# An antibody Fv against the adapter protein ClpS2

A glutamate near the end of a helix, met by aromatic rings and a lysine from the starting antibody, marked the site on ATP-dependent Clp protease adapter protein ClpS 2. All structures and binding effects described here came from computation rather than experiment.

Target: MSDSPVDLKPKPKVKPKLERPKLYKVMLLNDDYTPREFVTVVLKAVFRMSEDTGRRVMMTAHRFGSAVVVVCERDIAETKAKEATDLGKEAGFPLMFTTEPEE

Starting Fv: VH: QVQLVQSGAEVKKPGASVKVSCKASGYTSDNEFMNWVRQAPGQGLEWMGWILLFGSFPNYAQKVQGRVTMTADTSTSTAYMDLRSLRSDDTAVYYCARTLDMSSGYGLDVWGQGTTVTVSS VL: DIVMTQTPLSLSVTPGQPASISCKSSQSLLDKFGTYELYWYLQKPGQPPQLLIYKASERASGVPDRFSGSGSGTDFTLKISRVEAEDVGIYYCMQKVYRPPTFGQGTKVEIK

Backbone model:
Amino acid sequence: MSDSPVDLKPKPKVKPKLERPKLYKVMLLNDDYTPREFVTVVLKAVFRMSEDTGRRVMMTAHRFGSAVVVVCERDIAETKAKEATDLGKEAGFPLMFTTEPEE
Amino acid sequence: QVQLVQSGAEVKKPGASVKVSCKASGYTSDNEFMNWVRQAPGQGLEWMGWILLFGSFPNYAQKVQGRVTMTADTSTSTAYMDLRSLRSDDTAVYYCARTLDMSSGYGLDVWGQGTTVTVSS
Amino acid sequence: DIVMTQTPLSLSVTPGQPASISCKSSQSLLDKFGTYELYWYLQKPGQPPQLLIYKASERASGVPDRFSGSGSGTDFTLKISRVEAEDVGIYYCMQKVYRPPTFGQGTKVEIK
């Protein structure tokens, strides 16, 4: 009967890794009909952006088809995306904000 | 509950201006539109425009474009409609109206009591 | 502008009988979100308008179930299954799909 040397030092307990909160991106989608000034106003009102940041996000969506607006937890992302899209719909513009998981 | 209280009746001569106020009381949000709708005597409803209260972004009906200015003061929860170069066909009751619960669509579910504006020589 | 045409412009109804009001738009009101932003209002004598129906078919809060809305495309209907004295007034449809929002010309409902 062969006994392997026993490591007398206990291994450190591995604590469960903290699960990272699942985050979601709010995406601004470009369209050809919503005035740029209105998009900037919505970014300031709903997402609390400065004028400069709002214009940069709006121009990113214009140039590249979409832009990341914010990364946050799911419920906040969905609420903000709906609020912003609803402002566009109320104004009669095809403005759209969506959510998708951050990968 | 939200209430909209408008300023009192006005009598004006052609060429004058009128400024109607609409004060919101109760719970409100900065991300809301104030709509203005008018109704001439014995006539139907006519949309005049809206203003997004935050950022003061207005949109006006073509018929009144160039003669109307809609503004808002969020610190007092008051919206204003200023109509200039008045004509006799501007005689109407002027309503402010908004959507309280956007989950019920974008219907105007809160209305002010109306402000009668009479334009006569 | 989108023209909203209501028929009839006036109707006189025996209490307890049904009523029906048609609203036709000059083009389809199906928006890019797959919804109809078509609204019905009642303006009782001496009062501001009040919302009855939103999104073509949904009753607003506190509206009795005798009111119903239906329709699609360009053709919309408001029905009152049993007209009561409190239903007297002028009914308006409104679209909020295209700028500017526009109202129908109104339908006056009276009791015989």

HC and LC denote the binder's heavy and light chains, each numbered sequentially; residues without a prefix are the target's. Each trial was compared with the parent, the best design at that point.

## CDR-L1 and CDR-H1

In trial 1, LC Asp31Tyr and LC Lys32Trp were predicted to weaken binding greatly. LC Asp31 had formed a salt bridge with Lys89, and LC Lys32 had rested on Pro94 and hydrogen-bonded to its backbone. Bulky aromatics may have suited these polar roles poorly, but the variant could not be placed reliably.

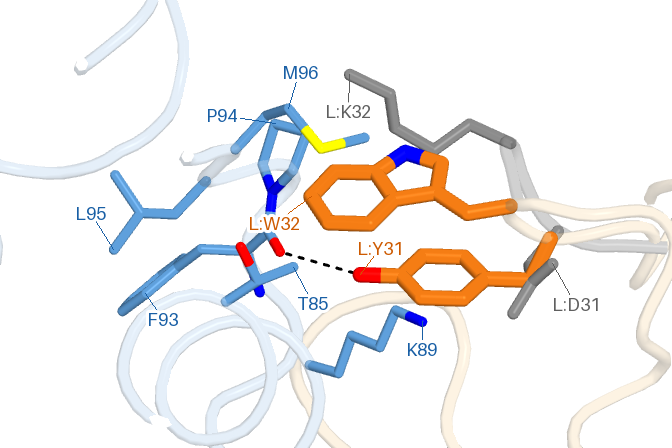
LC Asp31Tyr and LC Lys32Trp near Lys89 and Pro94, with old side chains gray, new ones orange and target residues blue. Here and below, any dashes link polar atoms that lie close in one sampled model; some don't hold up in repeat predictions, and the text doesn't count them.

In trial 2, HC Asn31Gln and LC Lys32Pro made predicted binding much weaker. HC Asn31 had hydrogen-bonded to Glu83 and touched Leu87. No dependable pose emerged, although proline lacks the amine with which lysine could bond to the Pro94 backbone.

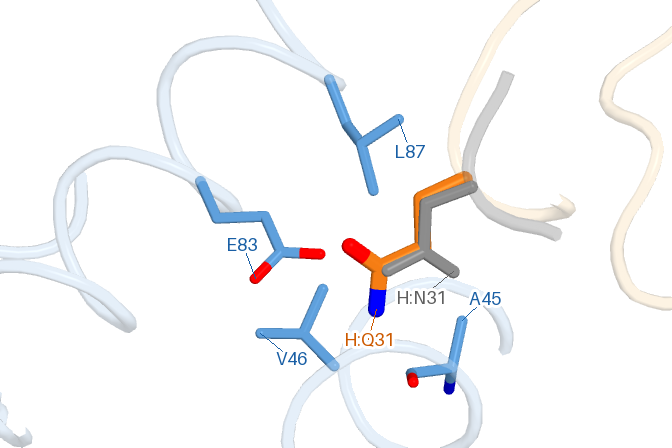
HC Asn31Gln near Glu83 and Leu87, overlaid on the parent's pose.

## Loops facing the helix around Leu87

The HC Asp101Ala complex of trial 3 was modelled as tighter than the parent's. This CDR-H3 aspartate had lacked a steady partner, whereas alanine lay against Leu87 and Glu90. Removing a negative charge beside an acidic helix probably helped. HC Ser103 gained a hydrogen bond to Lys82, while those to Glu83 and Asp86 were lost. The swap was carried forward.

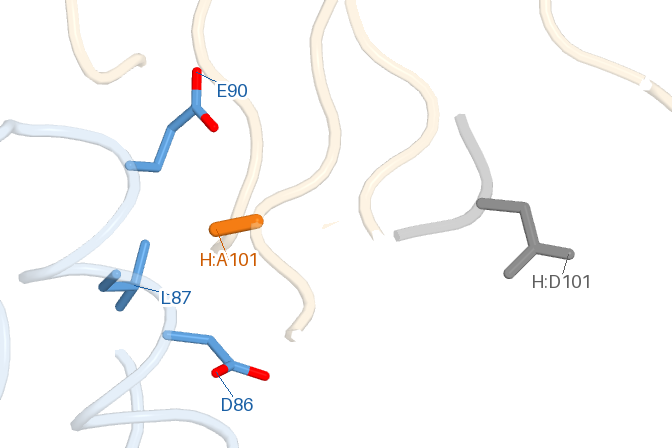
HC Asp101Ala near Asp86, Leu87 and Glu90, with the old binder overlaid on the new pose.

With LC Asp31Glu and LC Lys55Tyr in trial 4, the binder's computed hold loosened. LC Asp31 had grazed Lys89, and LC Lys55 had made no lasting contact; both replacements only brushed Lys82. The pose shifted, taking HC Phe54 off Lys44 and Ala45, which may explain the decline.

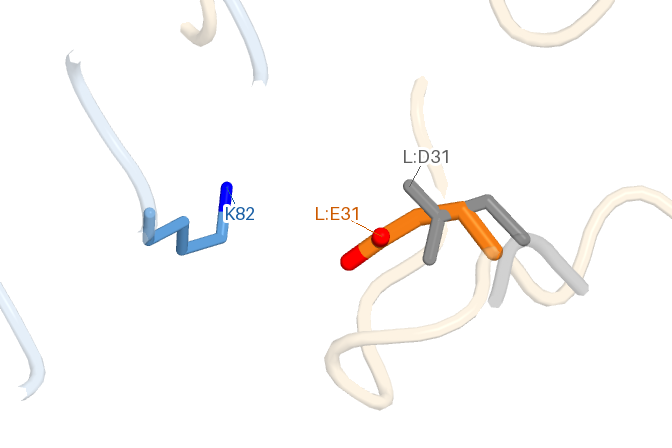
LC Asp31Glu near Lys82, with the old binder overlaid on the new pose.

## The aromatic residues of CDR-H1 and CDR-H2

The HC Phe33Met variant of trial 5 was expected to bind far less strongly. The ring had covered Leu87, Glu90 and Ala91, and methionine yielded no trustworthy pose. A flexible, unbranched chain may have filled this space poorly despite being hydrophobic.

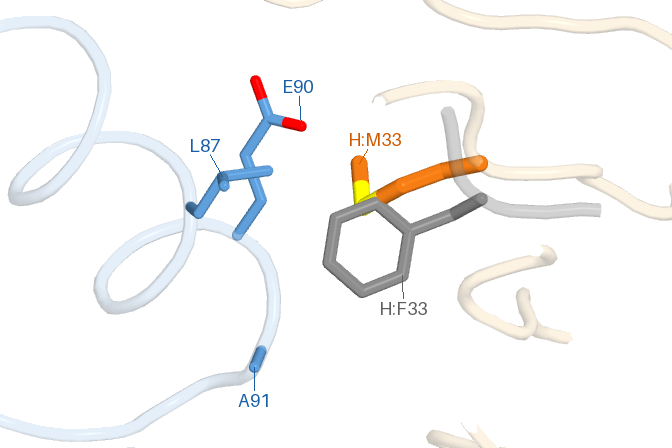
HC Phe33Met near Leu87, Glu90 and Ala91.

In trial 6, HC Phe57Val and LC Lys96Tyr sharply weakened predicted binding. HC Phe57 had spanned Pro35, Glu37, Phe38 and Phe93, while LC Lys96 had paired with Glu90. The variant found no settled pose; losing either the broad ring or the charge could have been responsible.

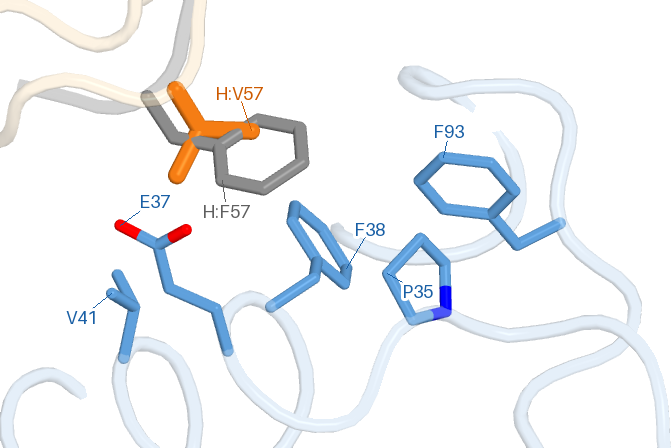
HC Phe57Val near Pro35, Glu37, Phe38 and Phe93, overlaid on the parent's pose.

In trial 7, HC Phe54Asp made computed binding weaker. Phenylalanine had leaned on Lys44 and Ala45, but aspartate made no stable contact and the binder shifted. This patch apparently favored nonpolar contact over a charge partner for Lys44.

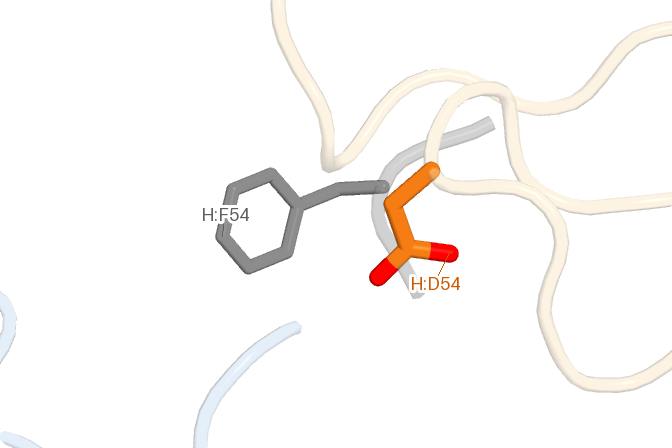
HC Phe54Asp, with the old binder overlaid on the new pose.

The trial 8 complex, carrying HC Phe33Trp and LC Phe33Arg, was modelled as far looser than the parent's. The HC ring had sat on Leu87, Glu90 and Ala91, and the LC ring on Lys89. Tryptophan may have crowded the helix, or arginine repelled Lys89, but there was no reliable structure to check.

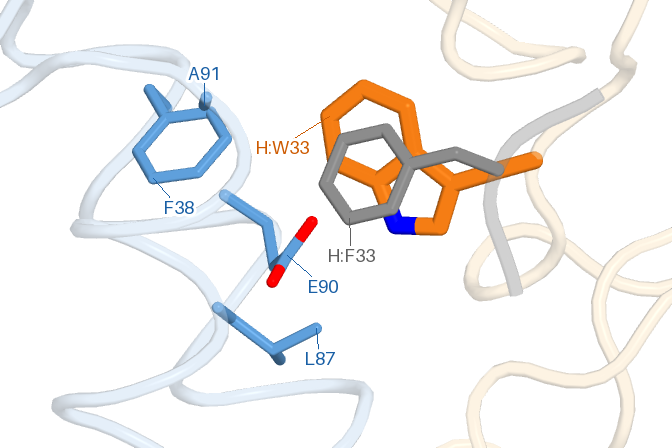
HC Phe33Trp near Phe38, Leu87, Glu90 and Ala91.

## The helix end and the surface around Phe38

With HC Met102Gln and LC Arg99Thr in trial 9, the predicted hold slackened. Methionine had grazed Asp86, and arginine Ala91, Gly92 and Phe93. In a shifted pose, glutamine skimmed Ala45 and Glu83, and threonine Lys89. These faint contacts explained little, although HC Thr99 and HC Ala101 also left Glu90.

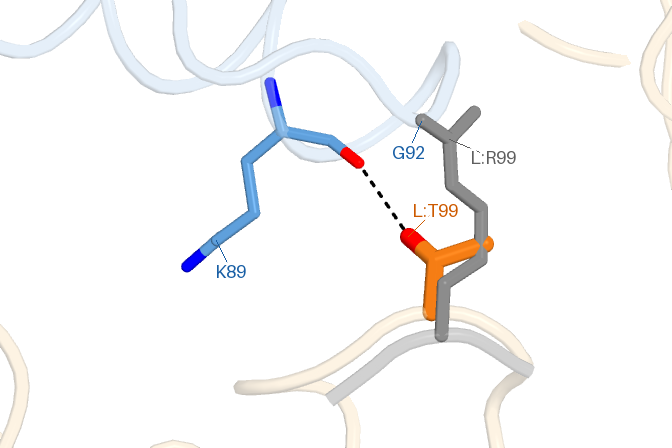
LC Arg99Thr near Lys89 and Gly92, with the old binder overlaid on the new pose.

The trial 10 variant, with HC Phe57Tyr and HC Thr99Val, was expected to bind more strongly. Tyrosine kept a ring against Glu37 and Phe38, exchanging Pro35 and Phe93 for Val41. Valine touched Glu90 more lightly than threonine had. Meanwhile, HC Phe33 regained Phe38, and LC Arg99 settled on Gly92 and Phe93. Neither swap could be credited alone, and both were kept.

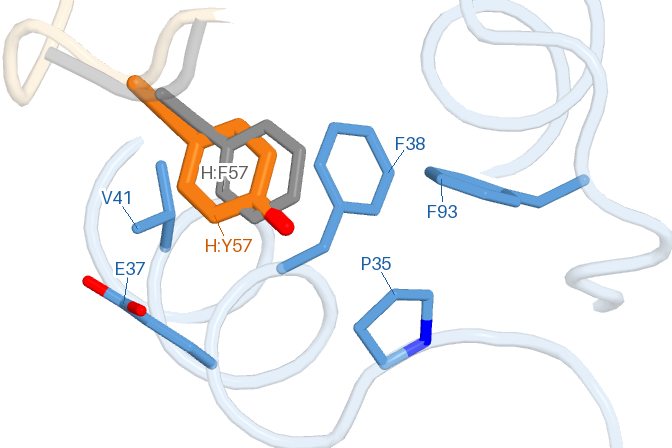
HC Phe57Tyr near Glu37, Phe38 and Val41.

In trial 11, HC Phe33Leu and LC Arg99Ser left predicted binding about as it was, and the parent stood. Leucine retained Leu87, Glu90 and Ala91 but lost Phe38, which HC Trp50 picked up. Serine only brushed Ala91 and Gly92, and the LC Lys96 salt bridge disappeared. Branched leucine may have mimicked the ring better than methionine did, though the backgrounds differed.

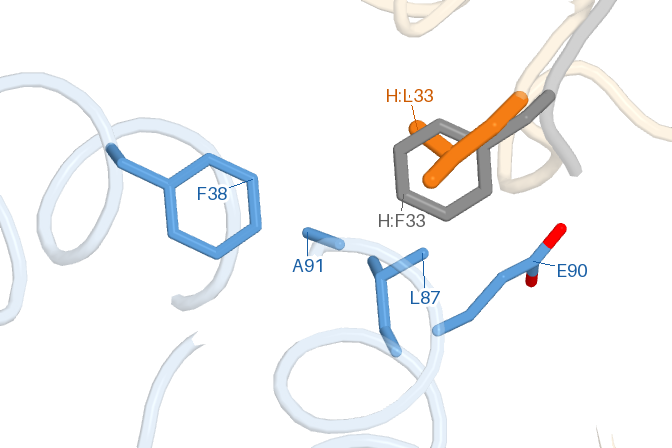
HC Phe33Leu near Phe38, Leu87, Glu90 and Ala91.

## The edge around Ala45 and Glu83

In trial 12, HC Asn31Leu and HC Met102Gln made little difference to computed binding and were not kept. Leucine stayed on Leu87 but gave up asparagine's hydrogen bonds to Glu83 and the Ala45 backbone. Glutamine lost the packing that methionine had by then made with Asp86, Leu87 and Glu90. New HC Trp50 contacts with Phe38, Phe93 and the Ala91 backbone may have compensated.

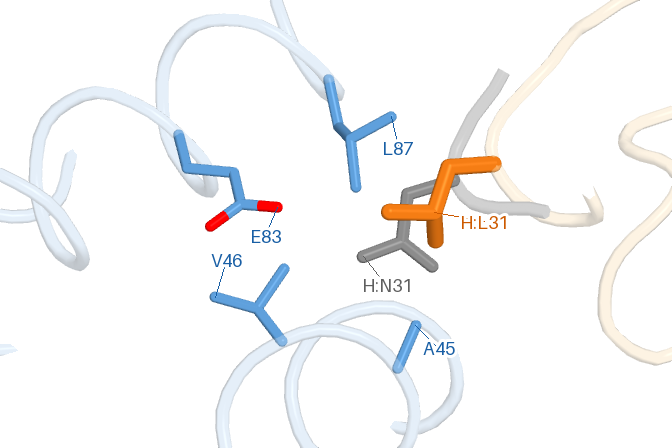
HC Asn31Leu near Ala45, Glu83 and Leu87.

The trial 13 complex, with HC Phe54Arg and LC Arg99Lys, was modelled as much less tight than the parent's. HC Phe54 had contacted Lys44 and Ala45, and LC Arg99 had lain along Gly92 and Phe93. The variant's placement was uncertain; repulsion between the new arginine and Lys44 was one possible cause.

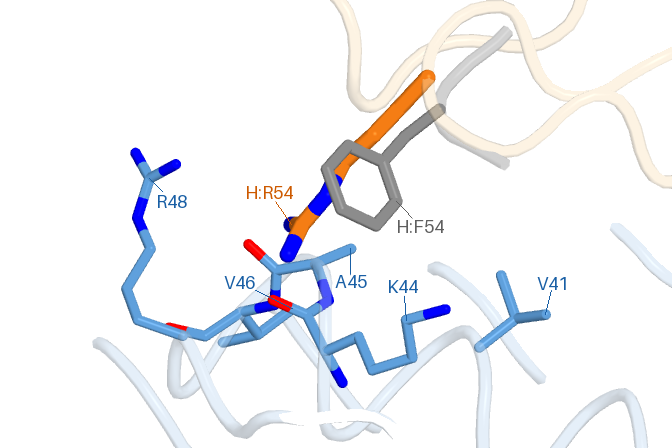
HC Phe54Arg near Lys44, Ala45 and Arg48, overlaid on the parent's pose.

With HC Asn31Lys and HC Phe54Ile in trial 14, the predicted hold tightened. Lysine replaced asparagine's hydrogen bonds with a salt bridge to Glu83, despite the like charge of nearby Lys80. Isoleucine lost Lys44 but preserved nonpolar contact with Ala45, and HC Trp50 gained Phe38 and Phe93. The charge pair plausibly helped, but its effect was not isolated. Both swaps entered the parent.

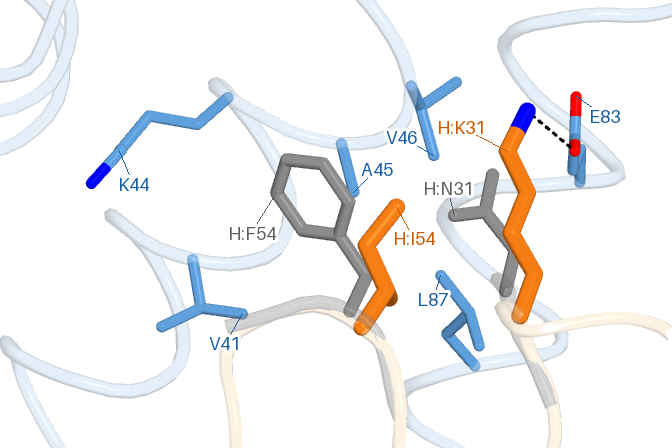
HC Asn31Lys and HC Phe54Ile near Lys44, Ala45, Glu83 and Leu87.

The trial 15 variant, with HC Leu52Arg and LC Lys96Asp, was expected to bind far less strongly. HC Leu52 had lightly touched Phe38, Val41 and Leu87, and LC Lys96 had bridged to Glu90. No credible pose resulted, perhaps because arginine brought charge to a hydrophobic patch, or because aspartate faced another acid.

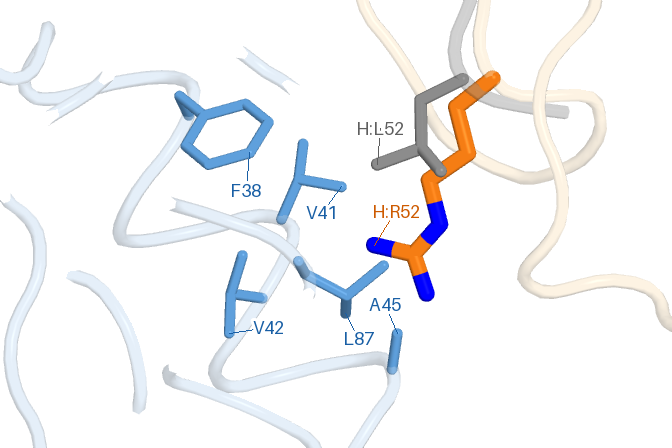
HC Leu52Arg near Phe38, Val41 and Leu87, overlaid on the parent's pose.

## The whole interface

The best design came from trial 14 and carried HC Asn31Lys, HC Phe54Ile, HC Phe57Tyr, HC Thr99Val and HC Asp101Ala. It was predicted to bind far better than the starting Fv, with moderate confidence in the modelled interface.

Final Fv: VH: QVQLVQSGAEVKKPGASVKVSCKASGYTSDKEFMNWVRQAPGQGLEWMGWILLIGSYPNYAQKVQGRVTMTADTSTSTAYMDLRSLRSDDTAVYYCARVLAMSSGYGLDVWGQGTTVTVSS VL: DIVMTQTPLSLSVTPGQPASISCKSSQSLLDKFGTYELYWYLQKPGQPPQLLIYKASERASGVPDRFSGSGSGTDFTLKISRVEAEDVGIYYCMQKVYRPPTFGQGTKVEIK

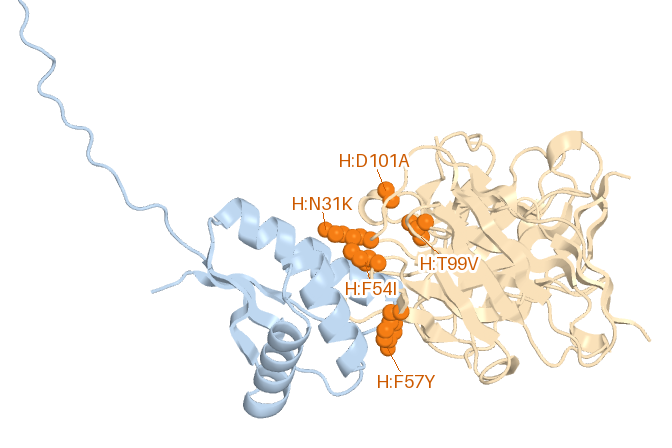
The final complex, with the target pale blue, the binder pale orange and side chains that differ from the start as orange spheres.

The predictions favored a hydrophobic center: phenylalanine at HC 33 over Leu87, Glu90 and Ala91, with leucine tolerated in one pairing; tryptophan at HC 50 and an aromatic at HC 57 against Phe38; and a nonpolar residue at HC 54 on Ala45. Alanine was preferred to aspartate at HC 101. Around this center, the best design paired HC Lys31 with Glu83, LC Glu37 with Lys89 and LC Lys96 with Glu90, while LC Arg99 lay along Gly92 and Phe93.

Single swaps argued against methionine at HC 33 and aspartate at HC 54. Less certainly, paired swaps argued against tryptophan at HC 33, arginine at HC 52 or HC 54, valine at HC 57, replacing LC Lys96, and altering LC 31 to 33 beside Lys89 and Pro94.